Our target is a HicA family toxin from a type II toxin-antitoxin system in Aphanothecaceae: MNYPKIRYRELEKVILSLNFISLSTEGTQKVFEHPSGALIILPDYSENQEVSPTHIAAIARILDEFNIMNKLDFETFLENSLSFSTK

Our starting design is a minibinder of 93 residues: SKNPNQIAMGFKVKVLDKNGKDLDKEAFVSIKIDKDRPLIAAIAAVDEEHTVSVIGPYDPNADTTTVGTEKDGLSVEVEIDKKGNVDIEVKLD

Predicted structure:
């Protein structure tokens, strides 16, 4: 898989658009949970920090395993989310 | 806000081969404990091709809770005790 470069603020929007909810936790990790039970856990990225491709791949695997979105569709979804749909 | 029943931790962990030799790589390991359900989740990521995740029961009454998994040659094992001490092993075959 060849994922686009993405900053944390953009990835967070993508995660929330897939019906994940941000959880309040003890500690510094960012935690998101989907109604299916899927969990995404990320380091405490700053908003402008580029997300490691390793974490993008982990997210893609979780989405596929919980039948939220397959890996190929996720790559396309990220690309579309990073570009503006013109009006 | 913070919820003391929901604990999330992150660790950088040395990656070992199947014989215990240091591969001079690091994994990021994320652990989430939910005391209410109860469950423990672990995610280990080494590179774009090697990630694993697991969710298992968390037993607050046991001396230790262990969760682990393996996929595509990458394995993670997490052990946590009643005091909150965490022991993590990551192997890549």

The site on the target includes strands bearing V31, L39, I40 and I41, a loop running from L23 to Q29, and a helical stretch from P53 to F66. At the outset, the binder's Q6 and A8 make backbone hydrogen bonds with the target's E26, and its second and third strands lie against the target's I41. The binder's R37, K71 and D72 form salt bridges with the target's E33, E65 and R61, respectively.

Nothing here has been measured; every structure and every effect on binding is a model's prediction. Each candidate makes one substitution in the binder and is compared with the current lead.

We begin with F28E, on the binder's second strand. Its predicted effect on binding is strongly positive. The phenylalanine rests against the target's P43, whereas the glutamate hydrogen bonds to the target's H55. Nearby, the binder's I43 picks up contacts with the target's I40 and I62, although the salt bridge from binder K71 drops out. A polar partner for the histidine seems to be worth more than a ring against the proline. This candidate becomes the current lead, and E28 is carried forward.

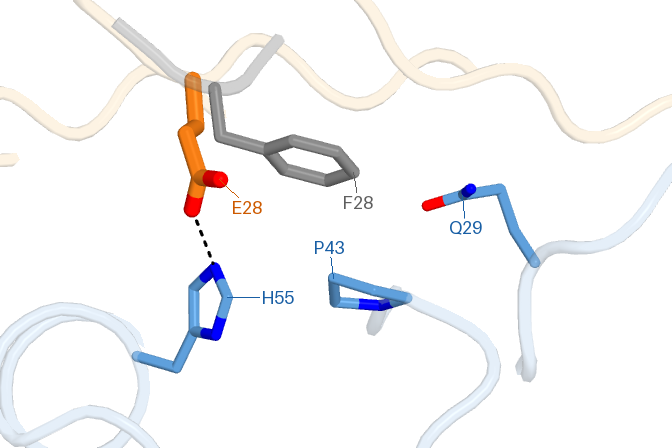
F28E beside the target's Q29, P43 and H55, with the old side chain in gray, the new one in orange and target residues in blue. These views use one predicted model apiece and draw its polar contacts as dashes; the discussion ignores those that don't recur across predictions.

Consider I43Q, on the third strand. Relative to the current lead, predicted affinity is neither raised nor lowered. The isoleucine sits among the target's I40, I41 and I62. Glutamine keeps the I41 contact and trades the others for hydrogen bonds to the target's backbone at L39 and I41. The polar gain may roughly repay the hydrophobic loss, and I43 stays.

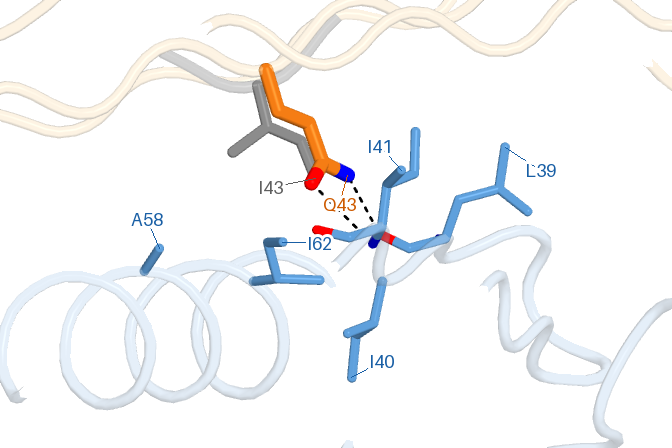
I43Q with the target's L39, I40, I41, A58 and I62.

Next is T51I, on the fourth strand, and the prediction is neutral for binding. The threonine touches the target's A58 and makes a backbone hydrogen bond to R61. Isoleucine keeps both and spreads onto A57 and R61, but the binder's K32 and I43 lose contact with the target's I41 and I40, respectively. These changes may cancel, and we keep T51.

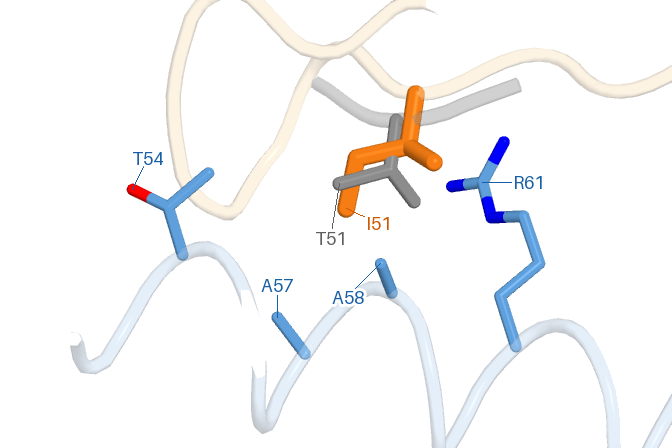
T51I with the target's T54, A57, A58 and R61.

From what the model says, V52Y, one residue along, likely diminishes binding a great deal. The valine only grazes the target's R61, and the tyrosine finds no lasting partner on the target. So small a change in contacts doesn't explain the loss, though the bulky ring might disturb the binder's own structure. V52 stays.

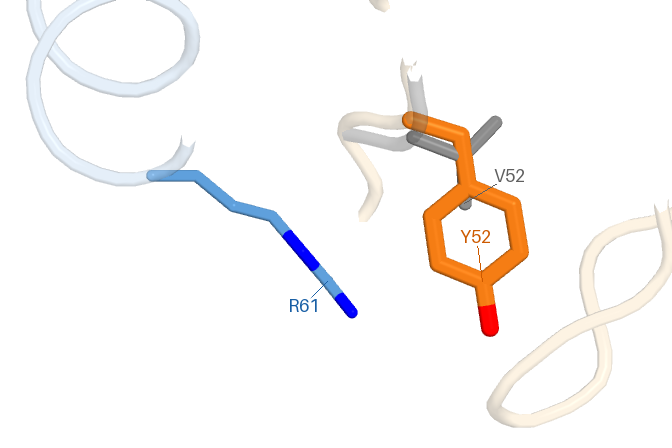
V52Y near the target's R61.

L39M, on the binder's third strand, is likely a wash. This leucine just brushes a target residue that also happens to be L39. The longer, more flexible methionine reaches it properly, while the binder's I43 slips off the target's I40. With no net gain predicted, the leucine remains.

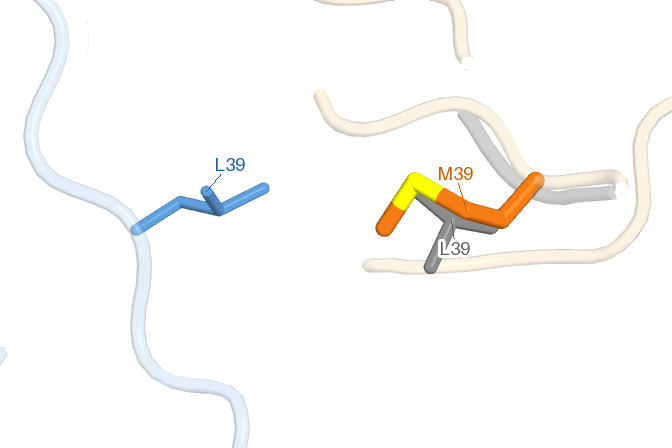
The binder's L39M beside the target's L39.

For I55V, on the fourth strand, we compute weaker binding to the target. The isoleucine lies against the target's L39 and F66, and valine, one carbon shorter, holds no steady contact with either. That extra reach appears necessary to meet this hydrophobic patch, so we keep I55.

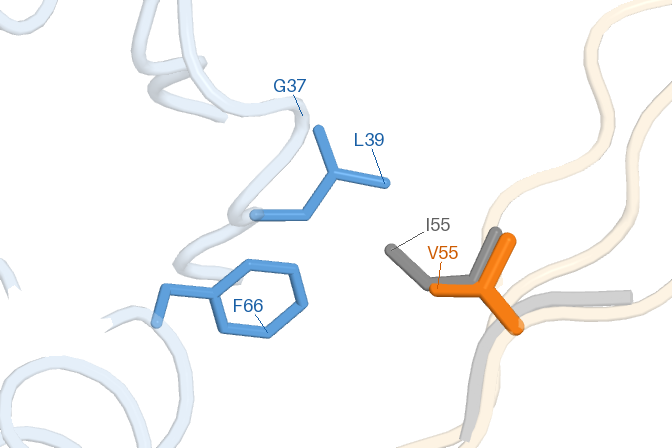
I55V with the target's G37, L39 and F66.

The predicted effect of Q6Y, on the first strand, is strongly negative. Both glutamine and tyrosine touch the target's T25 and pair backbone to backbone with its E26, and the binder's K71 even regains its salt bridge to the target's E65. The contacts leave this result unexplained, and Q6 is retained.

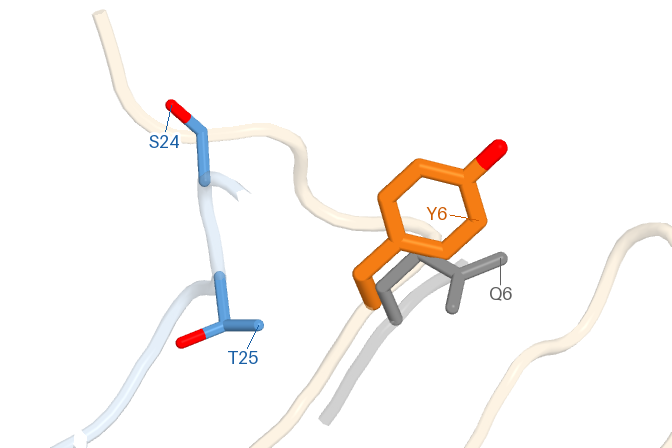
Q6Y with the target's S24 and T25.

Now consider V46G, on the third strand. Predicted affinity is lowered relative to the current lead. Either residue merely skims the target's T54, so the changes lie elsewhere: the binder's K32 shifts from the target's I41 to L39, binder I43 leaves target I40, and binder E48 leaves target A57. Glycine is a poor strand former and may loosen the structure that positions these residues. The valine stays.

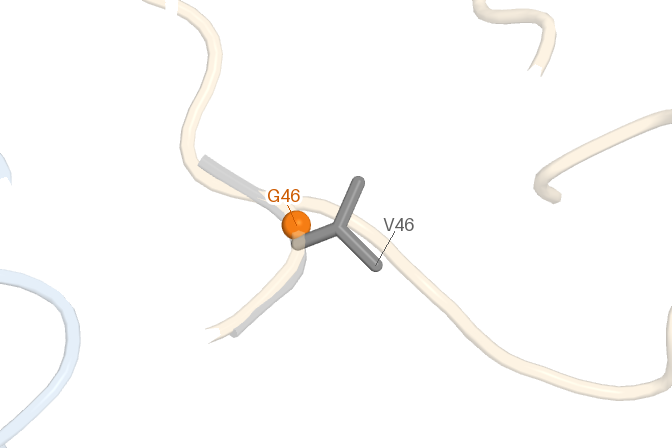
V46G, with no target residue close enough to be drawn.

Back on the first strand we have A8V, which comes out as unfavorable for predicted binding. The alanine touches the target's Q29 and makes a backbone hydrogen bond with E26. Valine adds contacts with the target's T25, V31 and I41, but that hydrogen bond disappears, as do the contacts of binder K32 with target I41 and binder I43 with target I62. The branched side chain probably wedges the backbones apart, a reminder that touching more of the target need not help. We keep A8.

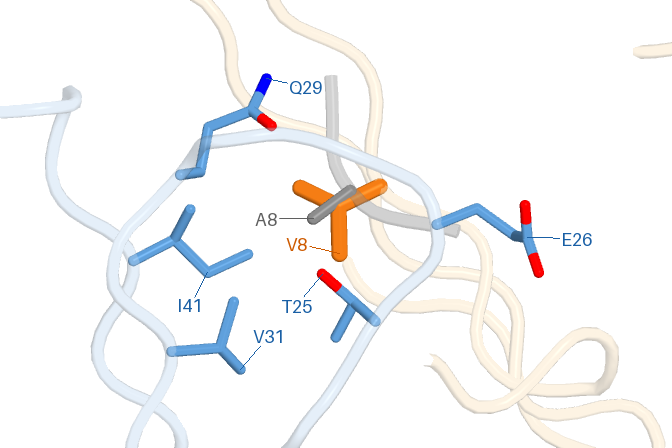
A8V with the target's T25, E26, Q29, V31 and I41.

According to the model, E28Q likely diminishes binding. Glutamine still hydrogen bonds to the target's H55, and the binder's K71 recovers its salt bridge. Since the two side chains are nearly the same shape, the negative charge is the likely difference: a carboxylate is a stronger hydrogen bond acceptor than an amide, especially if the histidine is protonated. That would also fit glutamate's advantage over phenylalanine. E28 stays.

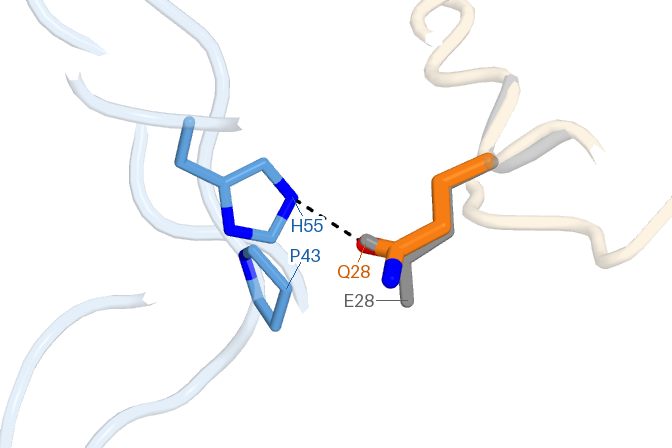
E28Q with the target's P43 and H55.

Returning to position 46, V46F is likely a wash. Like valine, phenylalanine makes only glancing contact with the target's T54, and the rest of the interface is unchanged. There seems to be room for a ring but nothing for it to gain, so the current lead stands.

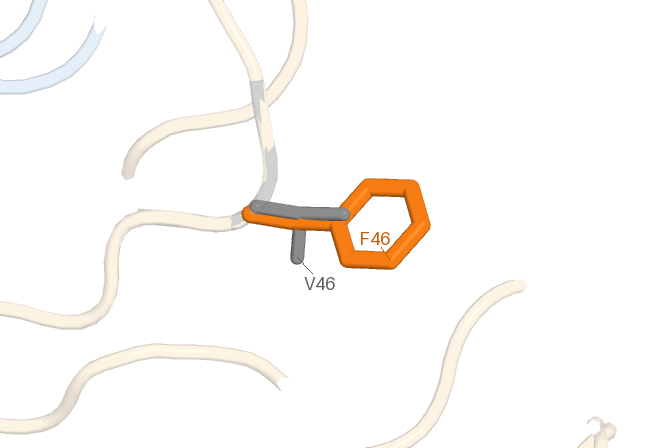
V46F, with no target residue in range to be drawn.

For V46I, the computed binding is essentially unaltered. Isoleucine also just skims the target's T54, while the binder's K71 swaps its contact with the target's R61 for the salt bridge to E65. Valine, phenylalanine and isoleucine all favor strands and glycine does not, which suggests that this position serves the binder's fold. We stay with V46.

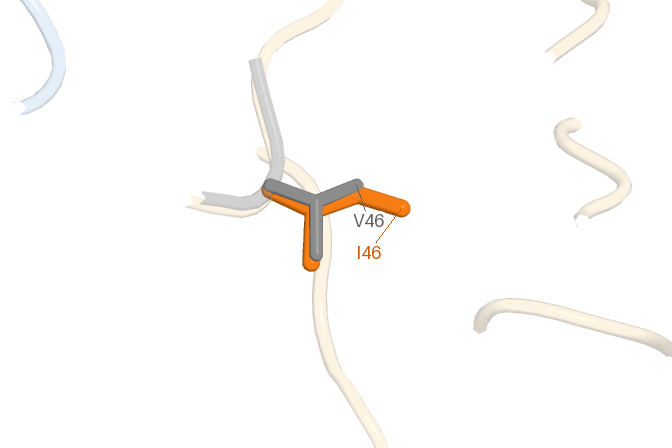
V46I, with no target residue near enough to appear.

The effect of E48H, in the loop after the third strand, is predicted to be strongly negative. The glutamate rests against the target's P53 and A57. Histidine makes only faint contact with those residues and with M1 and T54, and the binder's I43 loses the target's I40. The ring may fit this end of the helix poorly, or the lost charge may matter; this candidate cannot separate the two. E48 stays.

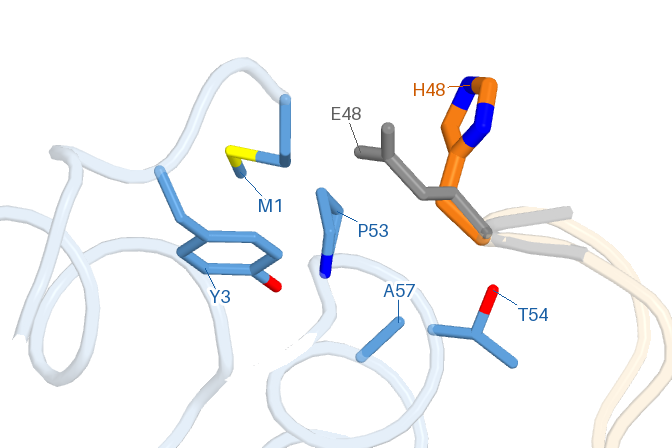
E48H with the target's M1, Y3, P53, T54 and A57.

Consider its neighbor, with D47N. Predicted affinity is about the same as for the current lead. Aspartate and asparagine both lie at the fringe of the target's T54. The binder's K71 moves from the target's R61 to E65, and binder I43 lets go of target I40. The charge at position 47 appears to count for little, and D47 remains.

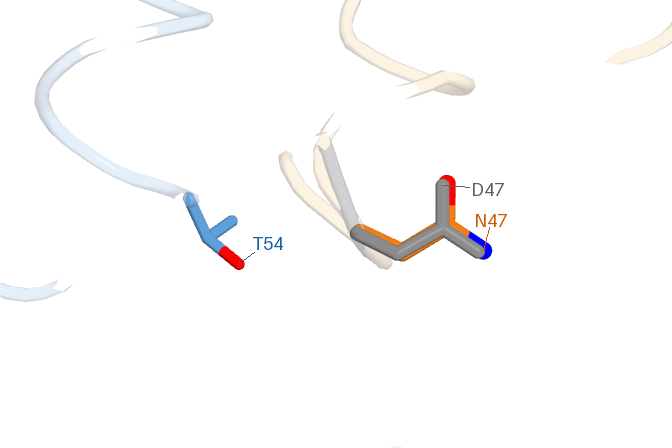
D47N near the target's T54.

Then comes K71L, on the fifth strand, predicted to be neutral for binding. The lysine lies against the target's R61, putting like charges close together. Leucine keeps the contact without the repulsion, but it cannot make the salt bridge that lysine sometimes forms with the target's E65. Those effects may offset each other, and we keep K71.

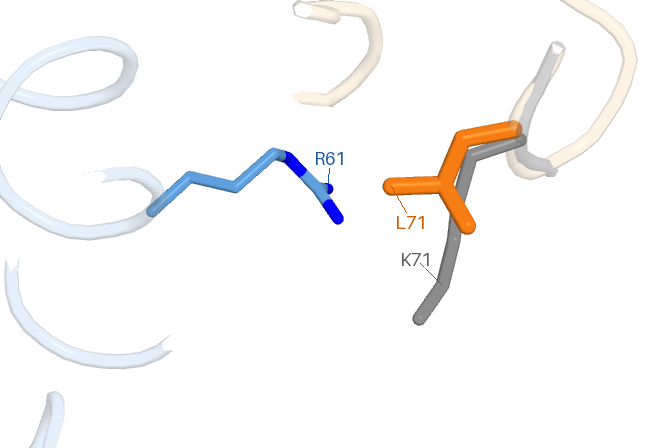
K71L beside the target's R61.

From what the model says, K32F, on the second strand, likely enhances binding. The lysine touches the target's V31 and I41. Phenylalanine keeps those contacts and extends over L23, T25 and L39, and a broad, uncharged ring plausibly suits this largely hydrophobic surface better. The binder's N3 also gains a backbone hydrogen bond with the target's S24, and binder K71 pairs with target E65 again. This candidate becomes the current lead, carrying F32 along with E28.

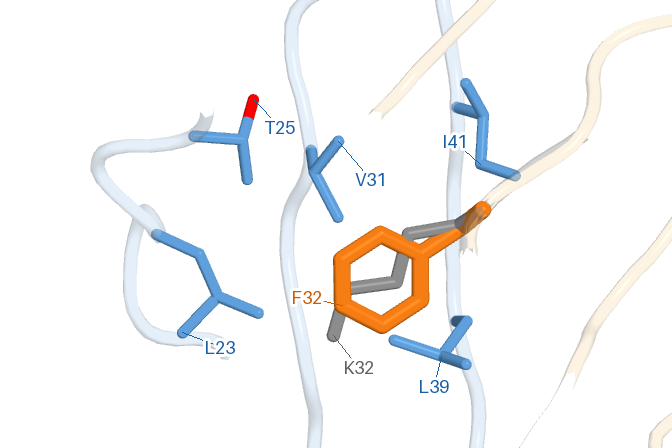
K32F with the target's L23, T25, V31, L39 and I41.

V67I, on the fifth strand, is likely a wash. Neither valine nor isoleucine keeps any lasting contact with the target, and the extra carbon is apparently tolerated without adding anything. V67 stays.

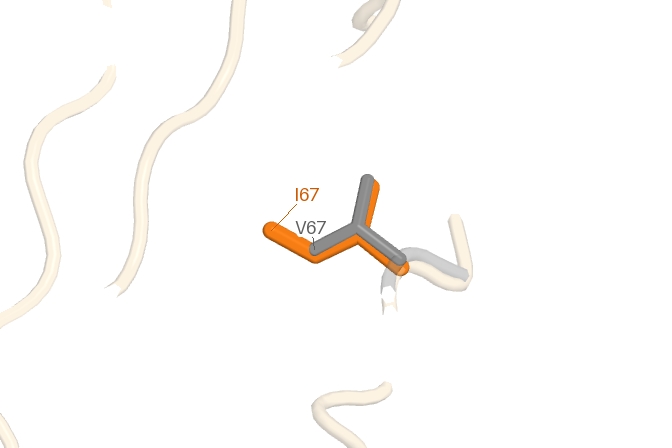
V67I, with no target residue close enough to be shown.

The best design overall combines F28E and K32F. It is predicted to bind far better than the starting design, and the model is confident in its interface. Here is its sequence: SKNPNQIAMGFKVKVLDKNGKDLDKEAEVSIFIDKDRPLIAAIAAVDEEHTVSVIGPYDPNADTTTVGTEKDGLSVEVEIDKKGNVDIEVKLD

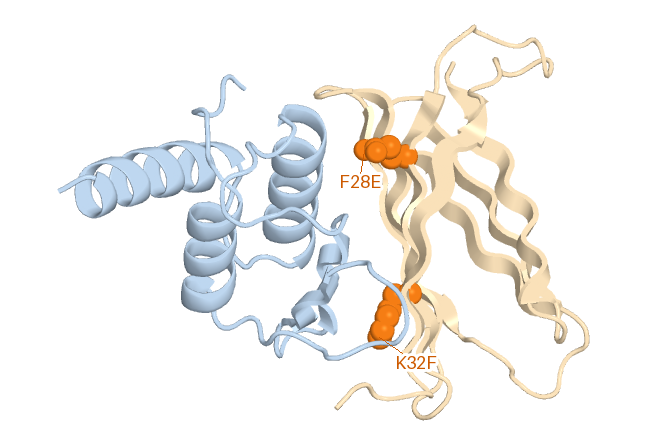
The whole final complex, with the target in pale blue, the binder in pale orange and the side chains that differ from the start as orange spheres.

So what does this target want from a binder? The predictions favor a negatively charged glutamate at binder position 28, facing the target's H55, and a phenylalanine at 32, covering the hydrophobic surface of the target's L23, V31, L39 and I41. They favor a small residue at binder position 8, preserving the backbone bond to the target's E26, with glutamine alongside at 6. They also favor the reach of isoleucine at 55, toward the target's L39, and glutamate at 48, against the target's P53 and A57.

Binder position 43 meets the target's I41 about equally well with isoleucine or glutamine, and positions 39, 47, 51, 67 and 71 tolerate the alternatives tried. Position 46 appears to need a strand-forming side chain. The predictions argue most strongly against tyrosine at 6 or 52, histidine at 48 and phenylalanine at 28, and also against valine at 8 or 55, glycine at 46 and glutamine at 28. Throughout, they favor contacts that match the local chemistry without displacing those already in place.